The starting design is an antibody Fv whose heavy chain (HC) and light chain (LC) sit against strands and loops of a Cupin 2 conserved barrel domain-containing protein from Alphaproteobacteria. All structures and binding outcomes here are computed predictions, not measurements.

Target sequence: MDRQTFEAELKRDGYEVATNTTPGVKVNPEHSHPFDVRAMVVQGAITITSGSETVTYKQGDTWDLARGCLHSESYGPEGAVVLFGRKM

Starting design: VH: QVQLVQSGAEVKKPGASVKVSCKASGFTFTSHEMHWVRQAPGQRLEWMGWILTLIGLTIYDAKFQGRVTITRDTSASTAYMELSSLRSEDTAVYYCARTNNFDPESPVWGQGTLVTVSS VL: DIVMTQSPDSLAVSLGERATINCKSSQSLLDQIDERNELAWYQQKPGQPPKLLIYWASTRASGVPDRFSGSGSGTDFTLTISSLQAEDVAVYYCKQSYNQWTFGGGTKVEIK

In silico complex, binder last:
């Protein structure tokens, strides 16, 4: 999915839109958010583990995390730029 | 009761290697990052690198790349830092520190290990 | 690489007076998803390891006296000691954890 389409859908659906940049290798152990998240990788890659599933998302890939959903995430040497929406 | 206990002081000659141990207790060893930081006499704190204890992934600061090796033994709840090709400038106190990105009060520091490199 | 610049290198403050220490980063330390600054302040006394005072730029760690406060966001951060006590004589360091770790150069605080 292209970035402009995803961003437009986020705004349509009432999400607060921003970008987050992780510059290199990082590991965020299991946590959750008090808000819903919808996200797209703009550059780089992110690996997310939730429950028994581990998925690596690359440029153009999207995912959802409902509020309270436990997950962990990791980034390789190139890090990632992630376009995301938060919905309180 | 969370503790990091480091091995004792060492005196080394230039060109030698040193391996400092950092034994953890009172917490789940594999749930944290272990960092190594040194401080030469009268100098600032200098980050050397870290290890993710669960999988053994390491990242080193560019200054130490090629001379430092950080390892762990999960069965012993112990991290190690080995620095090779020692020079007099490597004389410092070496610290281990644990941390977790989502537990902001998780940083716990070892007592420090003095390594003296003298000709 | 993120560069951390601390000022001043040293300062002398009378007992009970305010001490102010500044820290600048070469890039923003703000995580946009969780809206937190990856900036901590540490106190170090001679012969001791560093002790955490402030995390996420402005949150006081457990057991740290109320006279210590942190402020700032993005690239500019301040540690304030509102009423300096004798036991506050130490070197203070800022540390970024946005991309690995980088310490500031330290600020030595003394009693005037």
């Amino acid at each position: 999915m292209d970035r402009q389409t995803f961003e437009a859908e986020l705004k349509r659906d009432g999400y607060e839109v921003a970008t987050n940049t992780t510059p290199g290798v990082k590991v965020n152990p299991e946590h959750s958010h008090p808000f819903d998240v919808r996200a797209m990788v703009v550059q780089g890659a992110i690996t997310i583990t939730s429950g028994s599933e581990t998925v690596t998302y690359k440029q153009g890939d999207t995912w959802d995390l409902a509020r309270g959903c436990l997950h962990s995430e990791s980034y390789g040497p190139e890090g990632a730029v992630v376009l995301f929406g938060r919905k309180m | 009761q969370v503790q990091l206990v480091q091995s004792g002081a060492e005196v080394k000659k230039p060109g030698a290697s040193v391996k400092v141990s950092c034994k953890a207790s009172g917490f789940t060893f594999t749930s944290h990052e272990m960092h190594w930081v040194r401080q030469a006499p009268g100098q600032r704190l200098e980050w050397m690198g870290w290890i993710l204890t669960l999988i053994g992934l390491t990242i080193y600061d560019a200054k130490f790349q090629g001379r430092v090796t950080i390892t762990r033994d999960t069965s012993a709840s112990t991290a190690y830092m080995e620095l090779s090709s020692l020079r007099s400038e490597d004389t410092a106190v070496y610290y281990c520190a644990r941390t977790n990105n989502f537990d902001p009060e998780s940083p716990v520091w070892g007592q420090g290990t003095l390594v003296t490199v003298s000709s | 690489d993120i560069v951390m610049t601390q000022s001043p290198d040293s300062l002398a403050v009378s007992l009970g007076e305010r001490a102010t220490i500044n820290c600048k980063s070469s890039q923003s330390l703000l995580d946009q998803i969780d809206e937190r600054n990856e900036l901590a302040w540490y106190q170090q006394k001679p012969g001791q390891p560093p002790k955490l005072l402030i995390y996420w730029a402005s949150t006081r760690a457990s057991g740290v006296p109320d006279r210590f406060s942190g402020s700032g966001s993005g690239t500019d951060f301040t540690l304030t000691i509102s009423s300096l006590q004798a036991e506050d004589v130490a070197v203070y360091y800022c540390k970024q954890s946005y991309n690995q770790w980088t310490f500031g150069g330290g600020t030595k605080v003394e009693i005037k």

Numbering is sequential along each chain. The HC loops CDR-H2 and CDR-H3 meet the target between V25 and H31, and CDR-L3 lies alongside, from target T21 to V25. CDR-L1 covers a patch formed by target T19, N20, H33, F35, F84 and R86. Each trial makes a substitution in the current lead, the best design so far, and is compared with it.

Q: What does HC N101I, in CDR-H3, do to the starting design?

A: Predicted affinity is far lower. The asparagine hydrogen bonds to target N28 and the backbone of target V27, which an isoleucine side chain cannot do. That loss is a plausible cause, though the variant cannot be placed reliably.

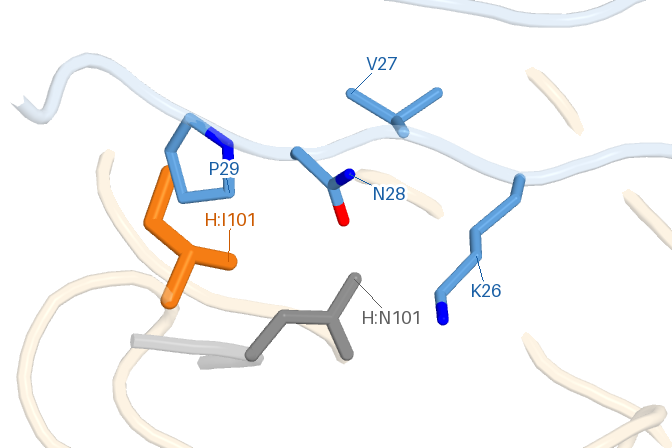
HC N101I is laid onto the earlier pose, with the old side chain gray, the new one orange and target K26 to P29 blue. The close-ups each come from a single predicted structure, whose polar contacts are dashed; the discussion ignores those that don't recur across predictions.

Q: How does LC Y98E, in CDR-L3, fare?

A: It ranks far lower. The tyrosine rests against target P23 and hydrogen bonds to the backbone of target T21. Glutamate's position is uncertain, but a shorter, charged side chain probably replaces neither the ring nor its hydroxyl.

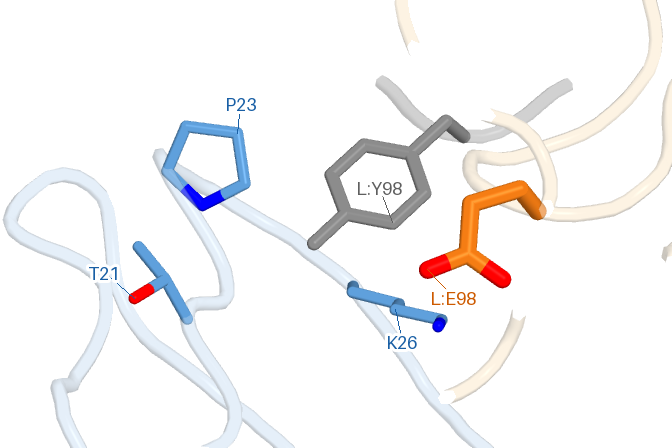
LC Y98E is shown with target T21, P23 and K26.

Q: What follows when HC F102E puts a charge in CDR-H3?

A: Predicted binding is sharply reduced. Phenylalanine lies against target N28, P29 and H31. No dependable pose emerges for the variant; glutamate likely sacrifices that packing and is costly to remove from water.

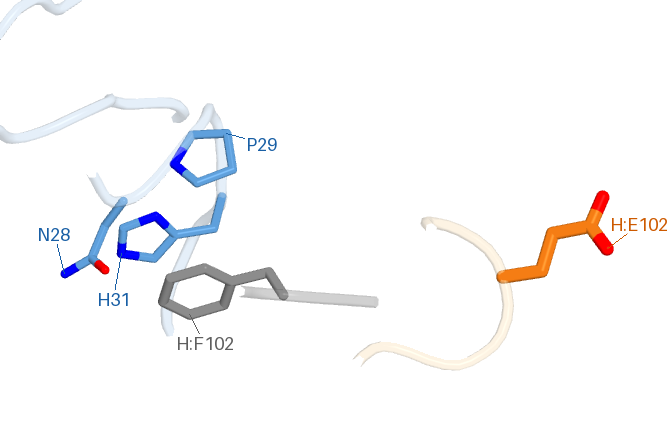
HC F102E is overlaid on the earlier pose beside target N28, P29 and H31.

Q: And a larger aromatic residue there, HC F102W?

A: The predicted effect is strongly negative. Aromatic character alone does not seem enough for the surface around target P29 and H31. The double ring may be too bulky, although the model is too uncertain to show a clash.

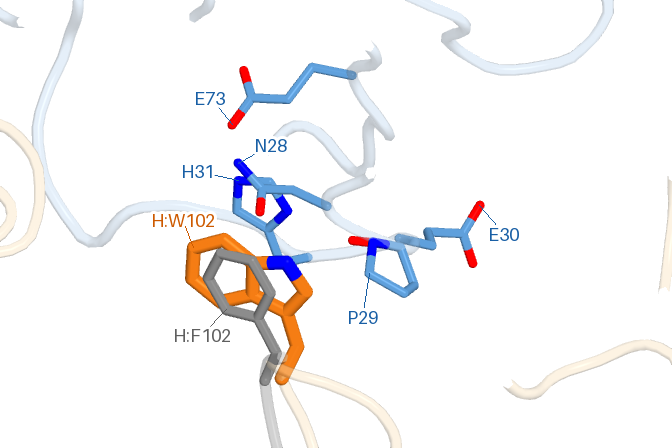
HC F102W appears with target N28 to H31 and E73.

Q: Does HC I59L, an exchange of isomers in CDR-H2, matter?

A: It is predicted to diminish binding greatly. Isoleucine touches target V25, and leucine offers the same volume with different branching. Shape may matter here, but this contact hardly explains so large an effect, and the new pose is unresolved.

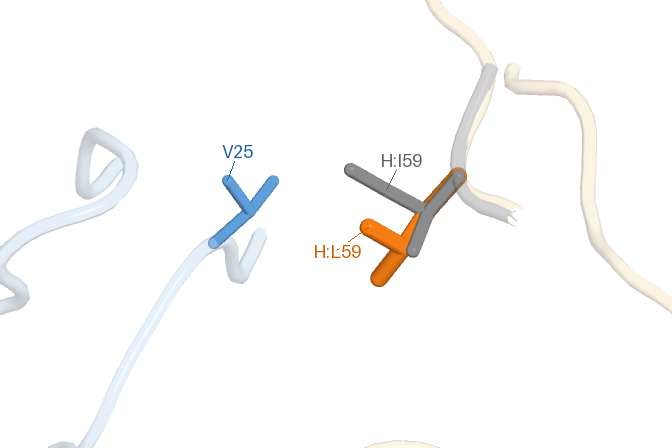
HC I59L is superimposed on the earlier pose next to target V25.

Q: What about HC F102L, which makes that CDR-H3 side chain aliphatic?

A: Predicted affinity is lower, though the drop is smaller than with glutamate or tryptophan. Leucine may retain some hydrophobic contact while lacking a flat face for target P29 and H31. Without a trustworthy pose, this remains an inference.

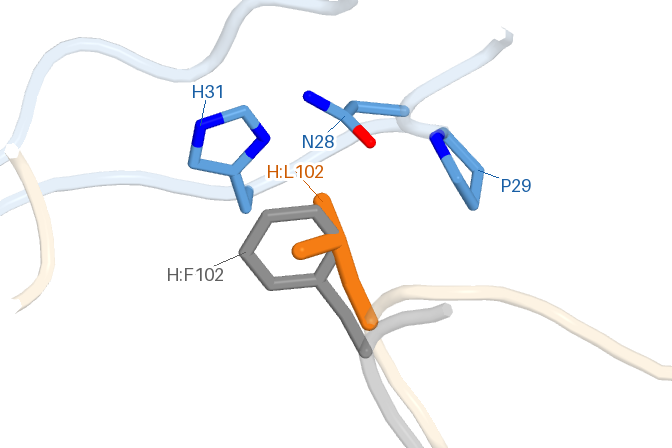
HC F102L is drawn with target N28, P29 and H31.

Q: How does the design respond to HC N101A?

A: It ranks lower. Like isoleucine, alanine cannot reproduce asparagine's hydrogen bonds to target V27 and N28. Its milder penalty could mean that a small side chain is easier to accommodate, but its placement is also doubtful.

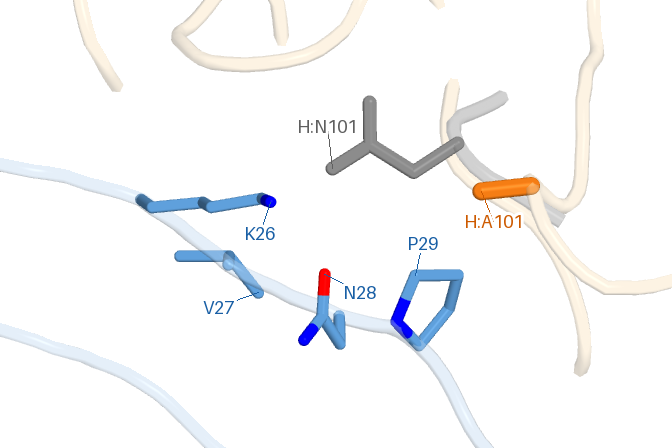
HC N101A is seen beside target K26 to P29.

Q: What is the effect of HC L52T, in CDR-H2?

A: Predicted binding is reduced, so the starting design is still the current lead. Leucine makes a hydrophobic contact with target V27. The shorter, more polar threonine presumably covers that valine less well, though no reliable structure confirms it.

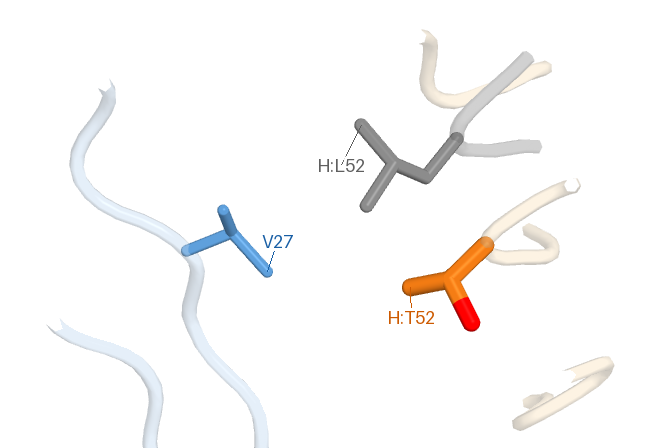
HC L52T is shown with target V27.

Q: Where does LC N99I, in CDR-L3, rank?

A: It ranks far higher and becomes the current lead. Asparagine touches only target P23, whereas isoleucine also reaches target G24 and K26. The proline ring, the exposed glycine and the lysine's carbon chain can all accept nonpolar contact, so broader coverage of this turn probably explains the gain.

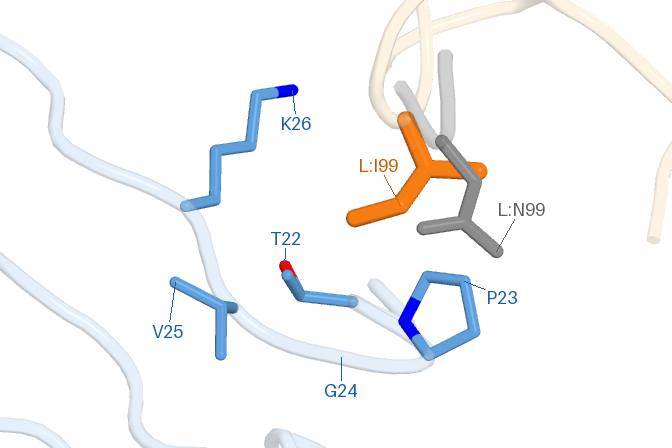
LC N99I appears alongside target T22 to K26.

Q: With LC I99 in place, what does LC I33F do in CDR-L1?

A: The predicted effect is negative. Phenylalanine keeps isoleucine's contacts with target F35 and F84 and its backbone hydrogen bond to target R86, while trading target N20 for H33 and V37. Touching more residues need not mean fitting better, and the rigid ring may suit this site less well. Isoleucine stays.

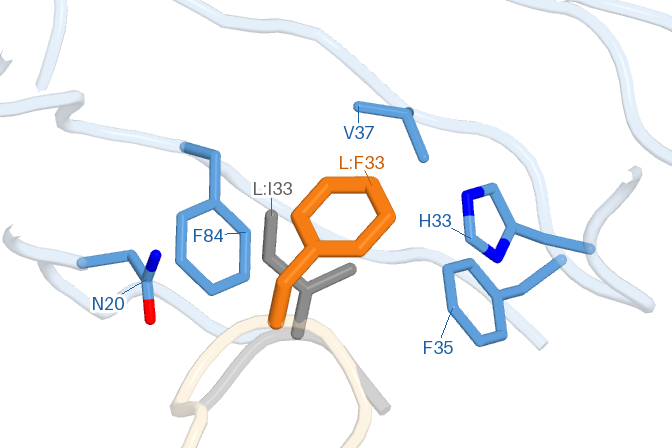
LC I33F is drawn among target N20, H33, F35, V37 and F84.

Q: How does the neighboring substitution LC D34T turn out?

A: Predicted affinity is lower. Aspartate hydrogen bonds to target H33, while threonine only grazes it. The substitution appears to give up a polar interaction with little in return.

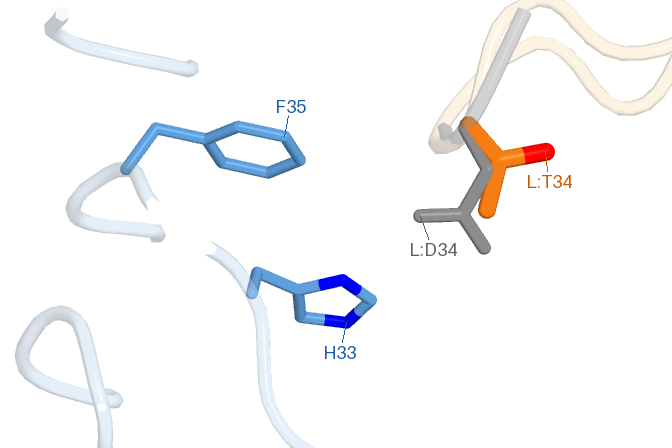
LC D34T is shown near target H33 and F35.

Q: And LC D34W, at the same position?

A: It is predicted to boost binding and joins LC N99I in the current lead. Tryptophan also loses the hydrogen bond, but it spreads over target H33, P34 and F35, whose rings plausibly repay the loss through packing. Elsewhere, HC W50 and HC L57 gain contact with target V27, and HC L52 with target P29, so some benefit may arise across the interface.

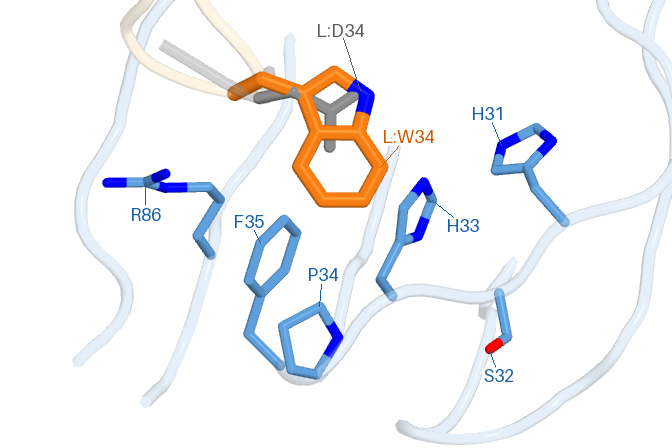
LC D34W is seen with target H31 to F35 and R86.

Q: What happens with LC I33E, next to the new tryptophan?

A: Predicted binding is greatly reduced. The backbone hydrogen bond to target R86 survives, and contact shifts from target N20 to H33. However, a carboxylate now lies against target F35 and F84 and close to target E73. Burying a charge near a like charge is the likely cost.

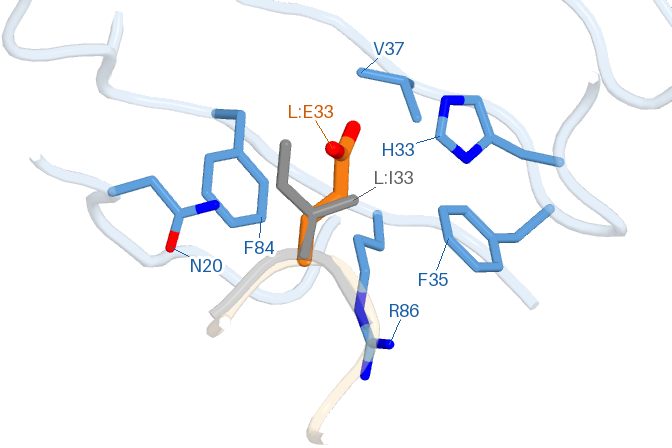
LC I33E appears among target N20, H33, F35, V37, F84 and R86.

Q: What does adding a hydroxyl through HC F102Y do?

A: Predicted affinity is higher, and the substitution is carried forward. Tyrosine no longer leans on target N28, but it stays against target P29 and H31 and adds hydrogen bonds to H31 and the P29 backbone. Unlike glutamate, leucine or tryptophan, it preserves the original ring shape, which probably lets the hydroxyl add to an existing fit. Other contacts are gained too, including HC N101 with target P29 and LC I33 with target R86.

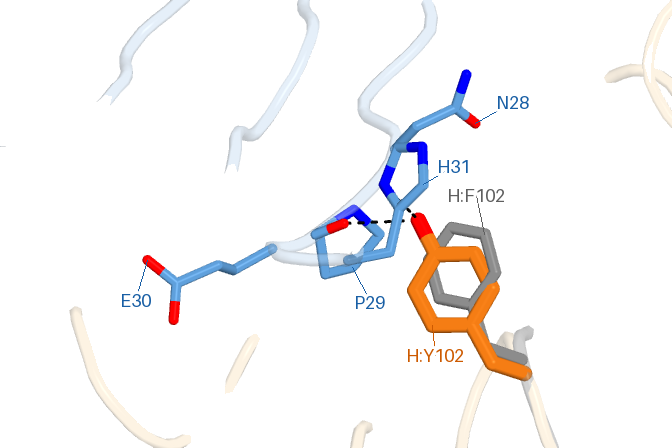
HC F102Y is drawn beside target N28 to H31.

Q: Does shortening a CDR-L3 side chain with LC I99V change anything?

A: Predicted binding is essentially unchanged, and the current lead keeps isoleucine. Valine holds on to target P23 but no longer reaches target G24 or K26. This qualifies the earlier reading of LC N99I: a branched, nonpolar group against the proline may matter more than the extra reach.

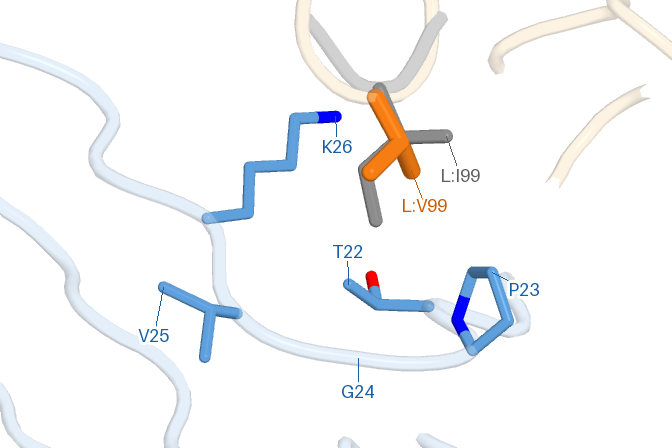
LC I99V is shown along target T22 to K26.

Q: How does HC L57Y, in CDR-H2, compare?

A: It ranks about the same and is not kept. Tyrosine contacts target V27 just as leucine does, so the ring seems to add little. In CDR-L1, LC Q32 and LC I33 gain packing against target N20, while LC D31 loses a hydrogen bond to it and LC I33 loses packing against target R86. These shifts may offset each other.

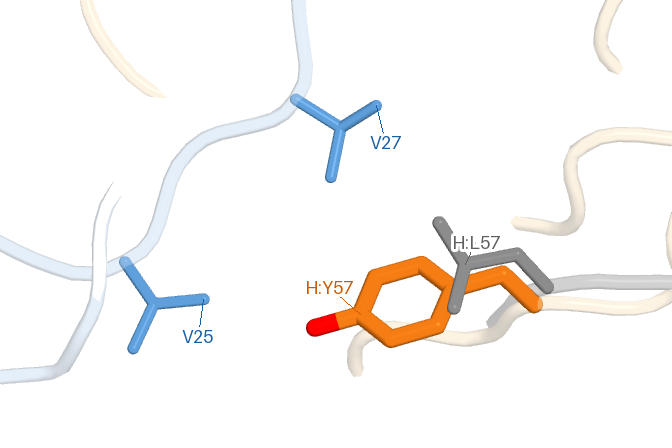
HC L57Y appears with target V25 and V27.

Q: What comes of LC E35H, in CDR-L1?

A: The predicted effect is about neutral, so glutamate stays. Glutamate forms a salt bridge with target R86 but sits near the like charge of target E16. Histidine hydrogen bonds to both and still lies against R86, although LC I33 loses its packing on that arginine. Relief of the repulsion may balance the lost salt bridge.

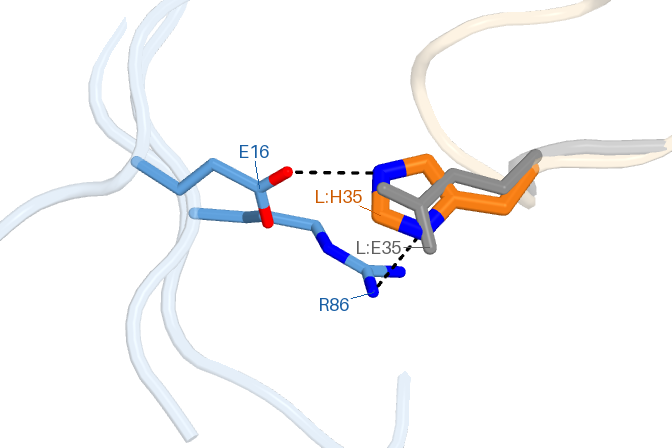
LC E35H is seen with target E16 and R86.

The best design overall carries LC N99I, LC D34W and HC F102Y. It ranks far higher than the start, and its interface is predicted with confidence.

Final design: VH: QVQLVQSGAEVKKPGASVKVSCKASGFTFTSHEMHWVRQAPGQRLEWMGWILTLIGLTIYDAKFQGRVTITRDTSASTAYMELSSLRSEDTAVYYCARTNNYDPESPVWGQGTLVTVSS VL: DIVMTQSPDSLAVSLGERATINCKSSQSLLDQIWERNELAWYQQKPGQPPKLLIYWASTRASGVPDRFSGSGSGTDFTLTISSLQAEDVAVYYCKQSYIQWTFGGGTKVEIK

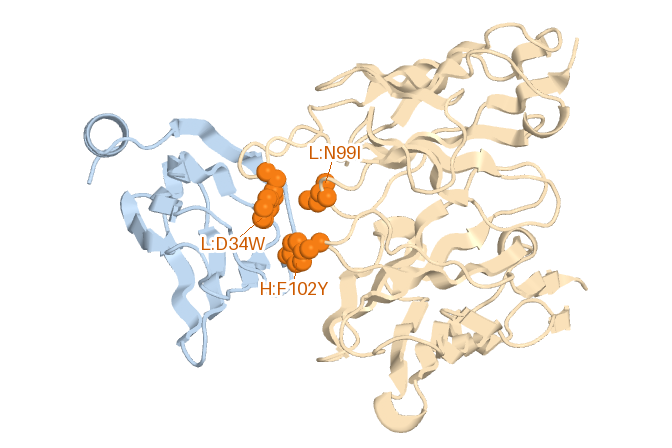
The whole final complex is shown with the target pale blue, the binder pale orange and the side chains that differ from the start as orange spheres.

The predictions favor a binder that covers this target's loop prolines and their neighbors with well-matched hydrophobic or aromatic side chains. That means isoleucine or valine at LC 99 against target P23, tryptophan at LC 34 across target H33, P34 and F35, and tyrosine at HC 102, which both packs and hydrogen bonds at target P29 and H31.

They also favor keeping LC I33 against target F35 and F84, LC Y98 by target T21, HC I59 on target V25, and HC L52 near target V27 and P29. Asparagine is preferred to isoleucine or alanine at HC 101, though in the final model it rests on target P29 without its initial hydrogen bonds. There is more freedom at HC 57, where leucine or tyrosine serves, and at LC 35, where glutamate or histidine does.

The predictions argue against a negative charge in place of the packing residues at LC 33, LC 98 or HC 102, and against bulkier rings at LC 33 or HC 102. They also discourage giving up a hydrogen bond without gaining packing, or assuming that hydrophobic side chains of equal size are interchangeable.